# A nanobody against Actinopolymorpha YjbR

The starting design is a nanobody (VHH) that meets the YjbR protein of Actinopolymorpha with all three CDRs and part of its framework. Every structure and outcome here is computed, and none is measured.

Target sequence: MTAEAPPSDDRQREELIESARIALKSAGYRSHPRVGMAGKQYGIEIPYPSLPEISVVLRCDRWDGRWVFRQTGCRPVADADDLETLIAWVKELVEPPYGIQP

Starting nanobody: EVQLVESGGGVVQPGGSLRLSCAASGFTSRYNVMYWYRQAAGIERELIASIGRSGTTNYADSVKGRFTISRDNSENTMYLQMNSLRAEDTGLYYCVKADLVVENGIVEWPSIHWGQGTLVTVSS

Predicted structure:
């Protein structure tokens, strides 16, 4: 029994982005893949509700040997496979959080 | 310092109308969203409507067709026109504002501000 070589970074990134977009959709958030010059996905675009000119853009990058989601120039918001943390971050950023009070 | 002051609450019979206002003062970012939340006794706060600075609106299903959110950016004021009121619309209505800072594609954590609420009572 031989294992296949690990998928390339581009394929790993694409799979992580799609998994995150599926989870975001299930949580009620629209999202789109962000695609670079070579036609390869590099991140996720999440439109801000009620402000159509603004989107949150999260890159799917390697960070200290792990895949993460982060805004350009910022520390990671979540490991790329920690979808619960990702969704909580998105919710707090793009809408007033459920149940959080003054 | 951002301050939000709601007004226009009161007692009204079922089927009646009320218009709520929220006057905002202090800092206002270029990108902001204003919201109406309501809270009935013993229930978590409910988002009922939102409006972005450019006028884009969203509504909870429970109020669609009966409530209309609007805003006047020159007066820094948001409104909620409430028609066909029902007993279940009774509650404390909060004005909420999120101010975003967007710089070179980076959205920072928004500043969230809450008013103190205005009471709406729908009863016979």
């Amino acid at each position: 029994m031989t294992a296949e070589a690990p998928p390339s970074d581009d394929r790993q990134r694409e799979e992580l982005i799609e998994s995150a977009r599926i989870a975001l959709k299930s949580a009620g958030y629209r999202s789109h893949p962000r695609v670079g010059m070579a036609g390869k996905q590099y991140g996720i675009e999440i439109p801000y509700p009620s402000l159509p000119e603004i989107s949150v853009v999260l890159r799917c990058d390697r960070w200290d040997g792990r895949w993460v989601f982060r805004q350009t120039g910022c520390r990671p918001v979540a490991d790329a496979d920690d979808l619960e943390t990702l969704i909580a971050w998105v919710k707090e950023l793009v809408e007033p959080p459920y149940g959080i009070q003054p | 310092e951002v301050q939000l002051v709601e007004s226009g609450g009161g007692v009204v019979q079922p089927g009646g109308s009320l218009r709520l206002s929220c006057a905002a003062s202090g800092f206002t970012s270029r990108y902001n969203v204003m919201y109406w939340y309501r809270q009935a006794a013993g229930i978590e706060r409910e988002l009922i409507a939102s409006i972005g600075r450019s006028g884009t609106t969203n509504y909870a299903d429970s109020v669609k067709g009966r409530f209309t959110i609007s805003r006047d950016n020159s007066e820094n004021t948001m409104y909620l026109q409430m028609n066909s009121l029902r007993a279940e619309d009774t509650g404390l209505y909060y004005c909420v504002k999120a101010d975003l800072v967007v710089e070179n594609g980076i959205v920072e954590w928004p500043s969230i501000h809450w008013g103190q609420g205005t009471l709406v009572t729908v009863s016979s």

Numbering is sequential along each chain, with no antibody scheme, and residues belong to the nanobody unless marked as the target's.

CDR1, CDR2 and the first part of CDR3 gather around the target loop from Y48 to I54. Further along CDR3, V107 lies against target V56 and L93, and W109 rests on the helix that carries the latter. Y35 of CDR1 and the framework residues Y37, R45 and W114 meet the target's proline-rich tail, from P96 to P102.

## CDR2 and the target loop

S50E scores about level with the starting design and is not kept. The original serine hydrogen-bonds to target S50. The glutamate variant cannot be placed reliably on the target, so the fate of that bond is unknown.

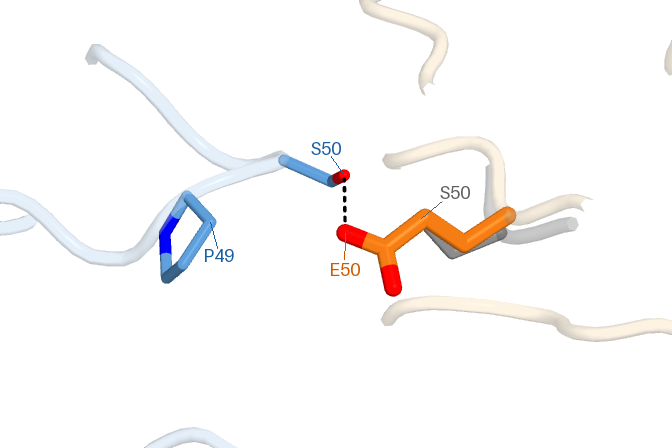
S50E beside target P49 and S50, with the old side chain in gray, the new one in orange and target residues in blue. Only one of the repeated predictions is pictured each time, with dashes for its possible hydrogen bonds; the discussion ignores those that don't recur across predictions.

## CDR1 and the target tail

Y35W ranks lower than the starting design. The tyrosine lies against target P96, a common pairing of an aromatic ring with proline. Tryptophan may fit this spot less well, but its modelled pose is too uncertain to tell.

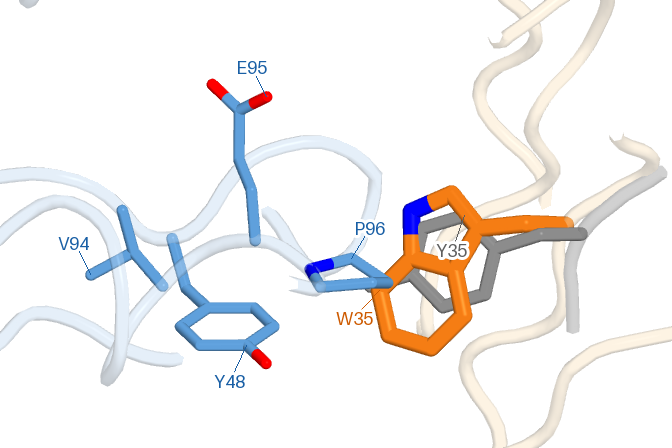
Y35W laid onto the starting pose, near target Y48, V94, E95 and P96.

Y35F also scores below the start, so Y35 stays. This mutation removes only the hydroxyl, and again no dependable pose emerges. Together, the two variants suggest that an aromatic ring alone does not replace tyrosine here.

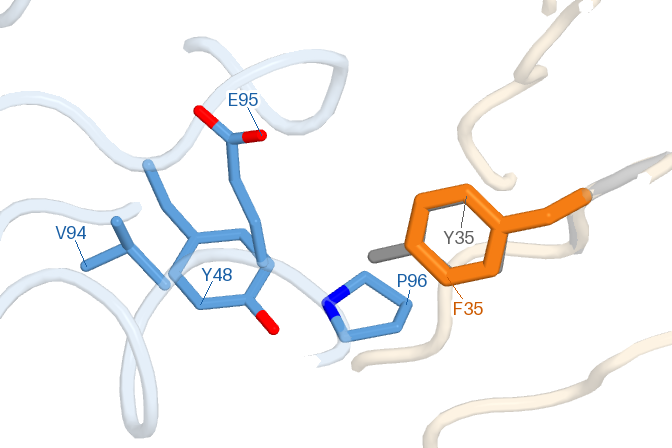
Y35F laid onto the starting pose, near target Y48, V94, E95 and P96.

## CDR3 along the target helix and strand

A98K is predicted to bind far more tightly and becomes the current lead. Alanine only grazes target Y48, whereas lysine hydrogen-bonds to it and to the backbone of target L93 and E95. Backbone carbonyls at the end of a helix are good partners for a positive amine, which may contribute to the gain. Elsewhere, Y35 and Y37 pick up target P97 and L47 meets target P96, while V33 loses target Y48, and both S50 and T56 let go of target S50.

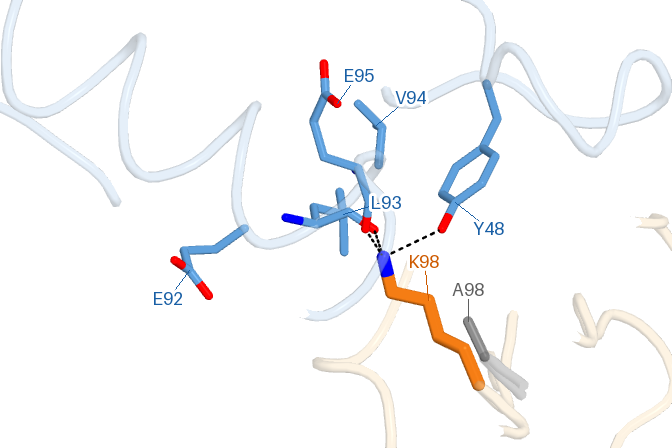
A98K with target Y48 and E92 through E95.

V107I leaves the ranking essentially unchanged, and valine stays. Either residue sits against target V56 and L93 and makes a backbone hydrogen bond to target Q71. The extra carbon finds no new partner, and a backbone hydrogen bond from G115 to target Q101 is lost.

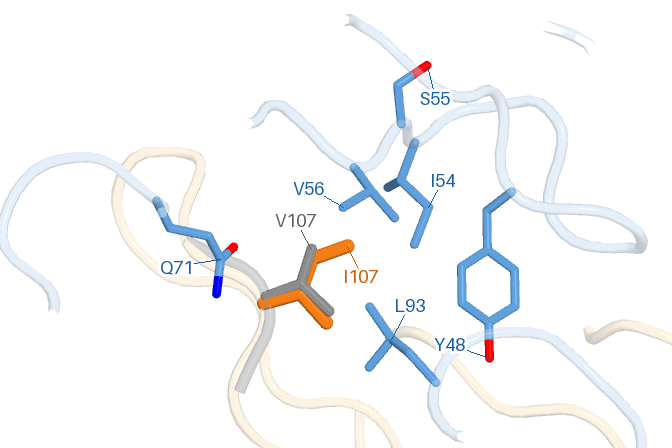
V107I among target Y48, I54, S55, V56, Q71 and L93.

With E108L, predicted affinity is higher, and the mutation joins the current lead. Glutamate only brushes target L93, while leucine hydrogen-bonds through its backbone to target Q71. K98 also gains contact with target P97, and W109 comes away from target W89, E92 and L93. Since the new bond does not use the side chain, the benefit may come from a repositioned loop or from removing a negative charge near an acidic helix.

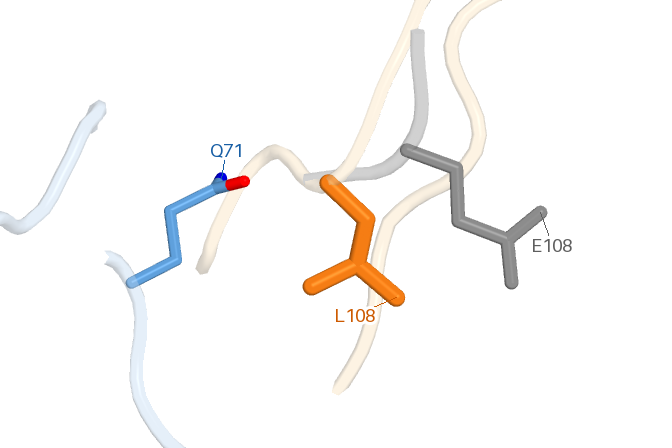
E108L next to target Q71.

I106V scores on a par with the current lead and is not carried forward. Both branched side chains rest on target V57, so the shorter one appears sufficient for this contact.

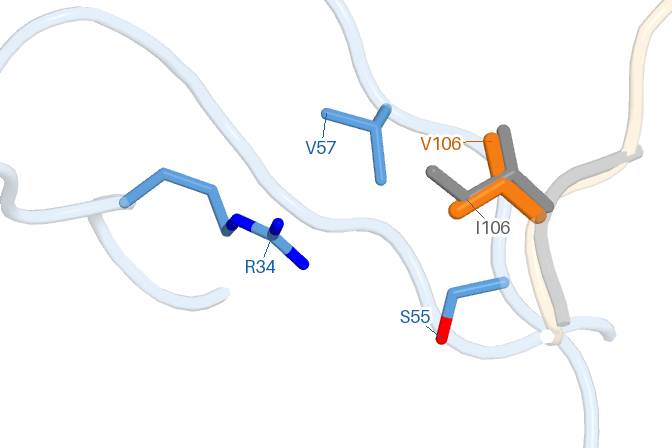
I106V with target R34, S55 and V57.

## CDR2 and CDR1 around the target loop

G52S makes no clear difference to predicted affinity, and the current lead keeps glycine. In this setting, neither residue holds a consistent contact with the target.

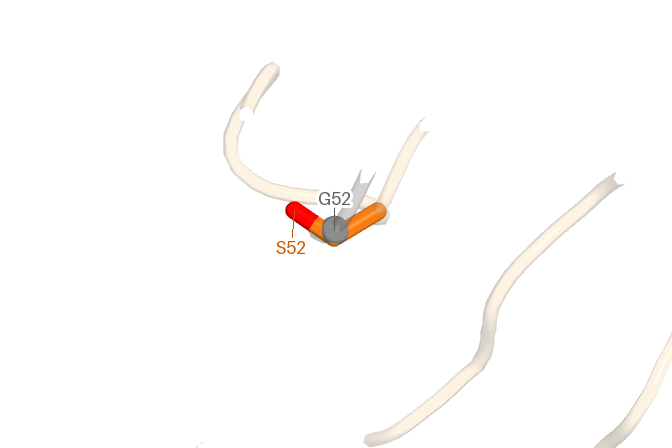
G52S, with no target residue close enough to be drawn.

R53S ranks higher and is carried forward. Arginine has no stable partner on the target, and serine makes only a glancing contact with target L51, so the contacts explain little. One possibility is that shedding a long, charged side chain lets CDR2 settle more easily against the target loop.

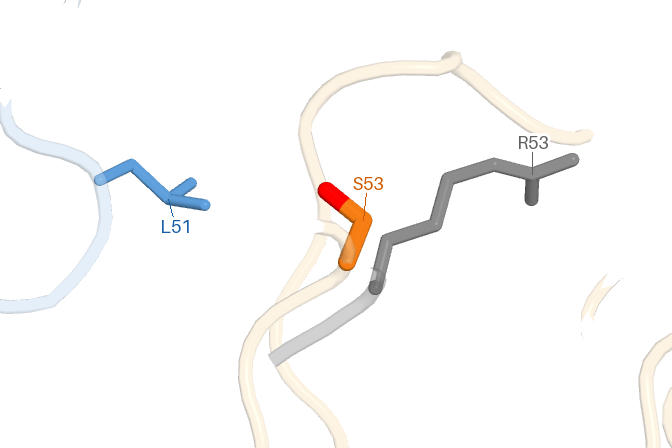
R53S near target L51.

Y31L is predicted to bind far more weakly, and tyrosine is retained. Both residues lie against target E53 and I54, and L100 even gains contact with target L51, so the pattern of contacts does not account for the drop. The broad ring and polar hydroxyl of tyrosine may suit this partly charged, partly hydrophobic patch better than leucine does.

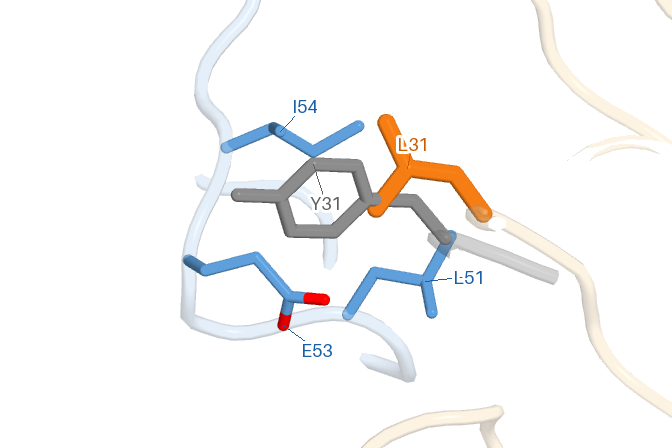
Y31L with target L51, E53 and I54.

## CDR3 from the target strand to the helix end

V107I, now in a design carrying E108L and R53S, again scores about the same as the current lead and is not adopted. The backbone hydrogen bonds to target S55 and Q71 persist, as does packing against target I54 and S55. Isoleucine trades target V56 and L93 for target Y48, while V96 gains target P97 and L100 gains target I54. These exchanges seem to cancel out.

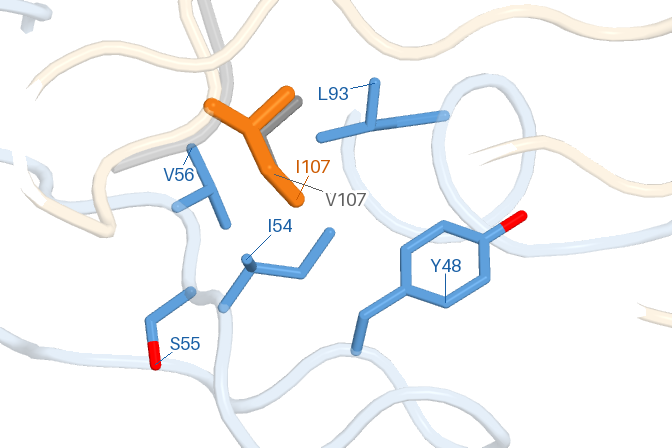
V107I among target Y48, I54, S55, V56 and L93.

G105W ranks neither clearly higher nor lower, so glycine stays. Both residues form a main-chain hydrogen bond with the backbone of target S55. That bond needs no particular side chain, which may be why so large an addition is tolerated without benefit.

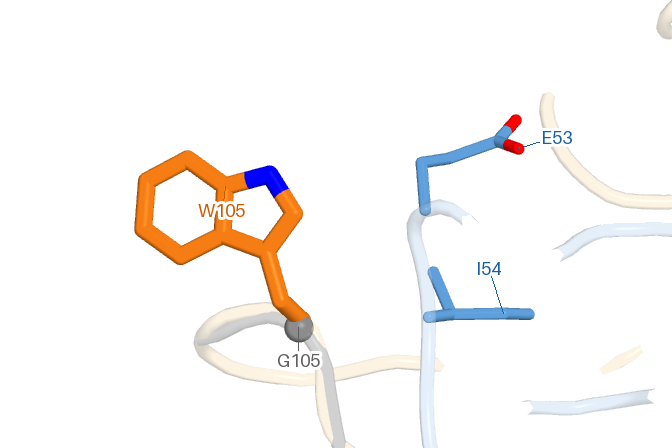
G105W beside target E53 and I54.

K98M is predicted to destabilize the complex and is set aside. Methionine keeps the contact with target P97 but loses the hydrogen bonds to target Y48 and to the target backbone at L93 and E95. Its reach is similar to lysine's, which suggests that length and hydrophobic contact alone are not enough here.

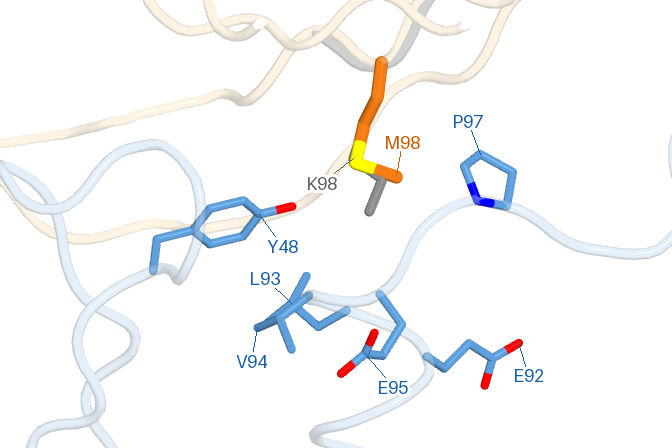
K98M with target Y48, E92 through E95, and P97.

## CDR2 at target S50 and L51

G52S, this time with serine at position 53, scores above the current lead and is kept. Glycine scarcely reaches target L51, whereas serine fits against target S50 and L51 and hydrogen-bonds to the backbone of the former. T56 regains target S50, and V33 loses target L51. Only R53S separates this background from the one where G52S is neutral, so that mutation probably helps bring position 52 within reach.

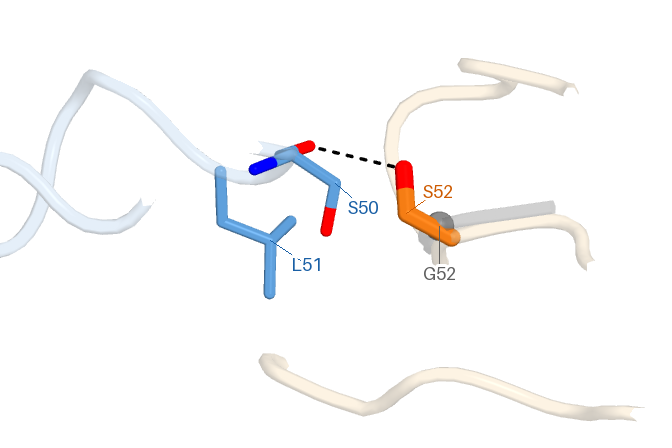
G52S beside target S50 and L51.

## CDR3 beside the target tail

K98N ranks about even with the current lead, which keeps lysine. Asparagine only skims target Y48, giving up lysine's hydrogen bonds and its contact with target P97. S54 also loses its bond to the backbone of target S50. The contacts do not explain why this costs so little. Polarity may matter, given how alanine and methionine fare, but lysine's particular bonds do not appear essential in this background.

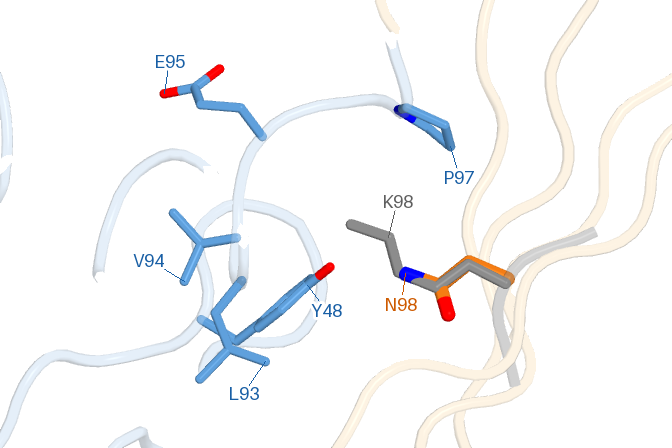
K98N with target Y48, L93, V94, E95 and P97.

For I112V, predicted affinity is much the same, and isoleucine stays. Either side chain lies against target P97, so this contact seems to tolerate a slightly smaller hydrophobic residue.

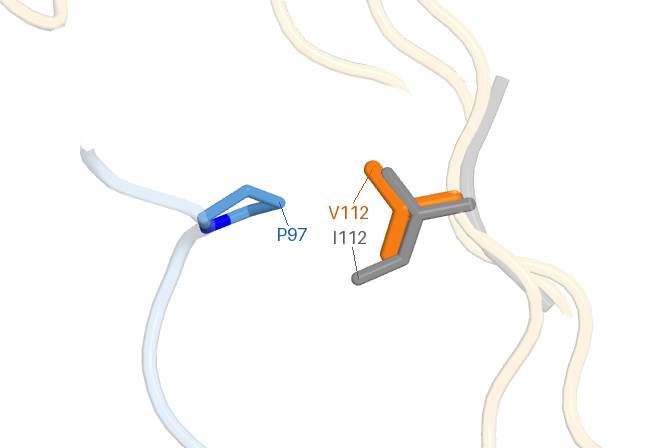
I112V next to target P97.

## The whole interface

The best design carries A98K, E108L, R53S and G52S. It ranks far higher than the start, and its interface is modelled with confidence.

Best design: EVQLVESGGGVVQPGGSLRLSCAASGFTSRYNVMYWYRQAAGIERELIASISSSGTTNYADSVKGRFTISRDNSENTMYLQMNSLRAEDTGLYYCVKKDLVVENGIVLWPSIHWGQGTLVTVSS

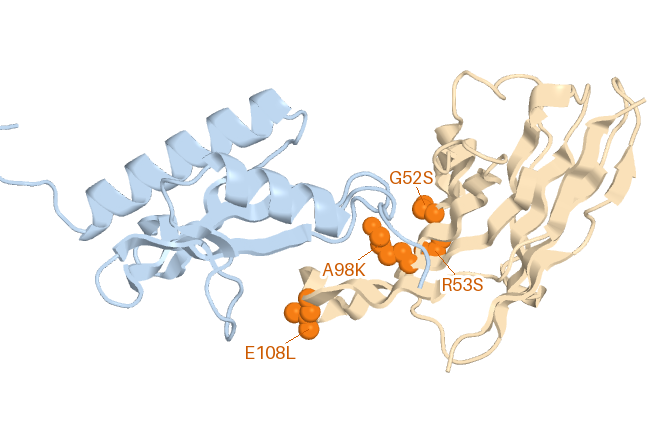
The whole final complex, with the target in pale blue, the nanobody in pale orange and side chains that differ from the start as orange spheres.

The predictions favor a binder that holds the target's loop, strand, helix end and tail together. At position 98 they prefer a polar residue: lysine reaches target Y48 and the backbone at the helix end, though asparagine scores similarly. They favor tyrosine at 31, against target E53 and I54, and at 35, against target P96 and P97, with framework residues supporting the rest of the tail contact. In CDR2, small polar serines do well at 52 and 53, with the gain at 52 seen only once S53 is present.

Along CDR3, backbone hydrogen bonds from positions 105, 107 and 108 engage target S55 or Q71, and leucine is preferred to glutamate at 108. Valine and isoleucine serve about equally at 106, 107 and 112, and extra bulk at 105 brings no clear gain. The predictions argue against leucine at 31, phenylalanine or tryptophan at 35, arginine at 53, and alanine or methionine at 98.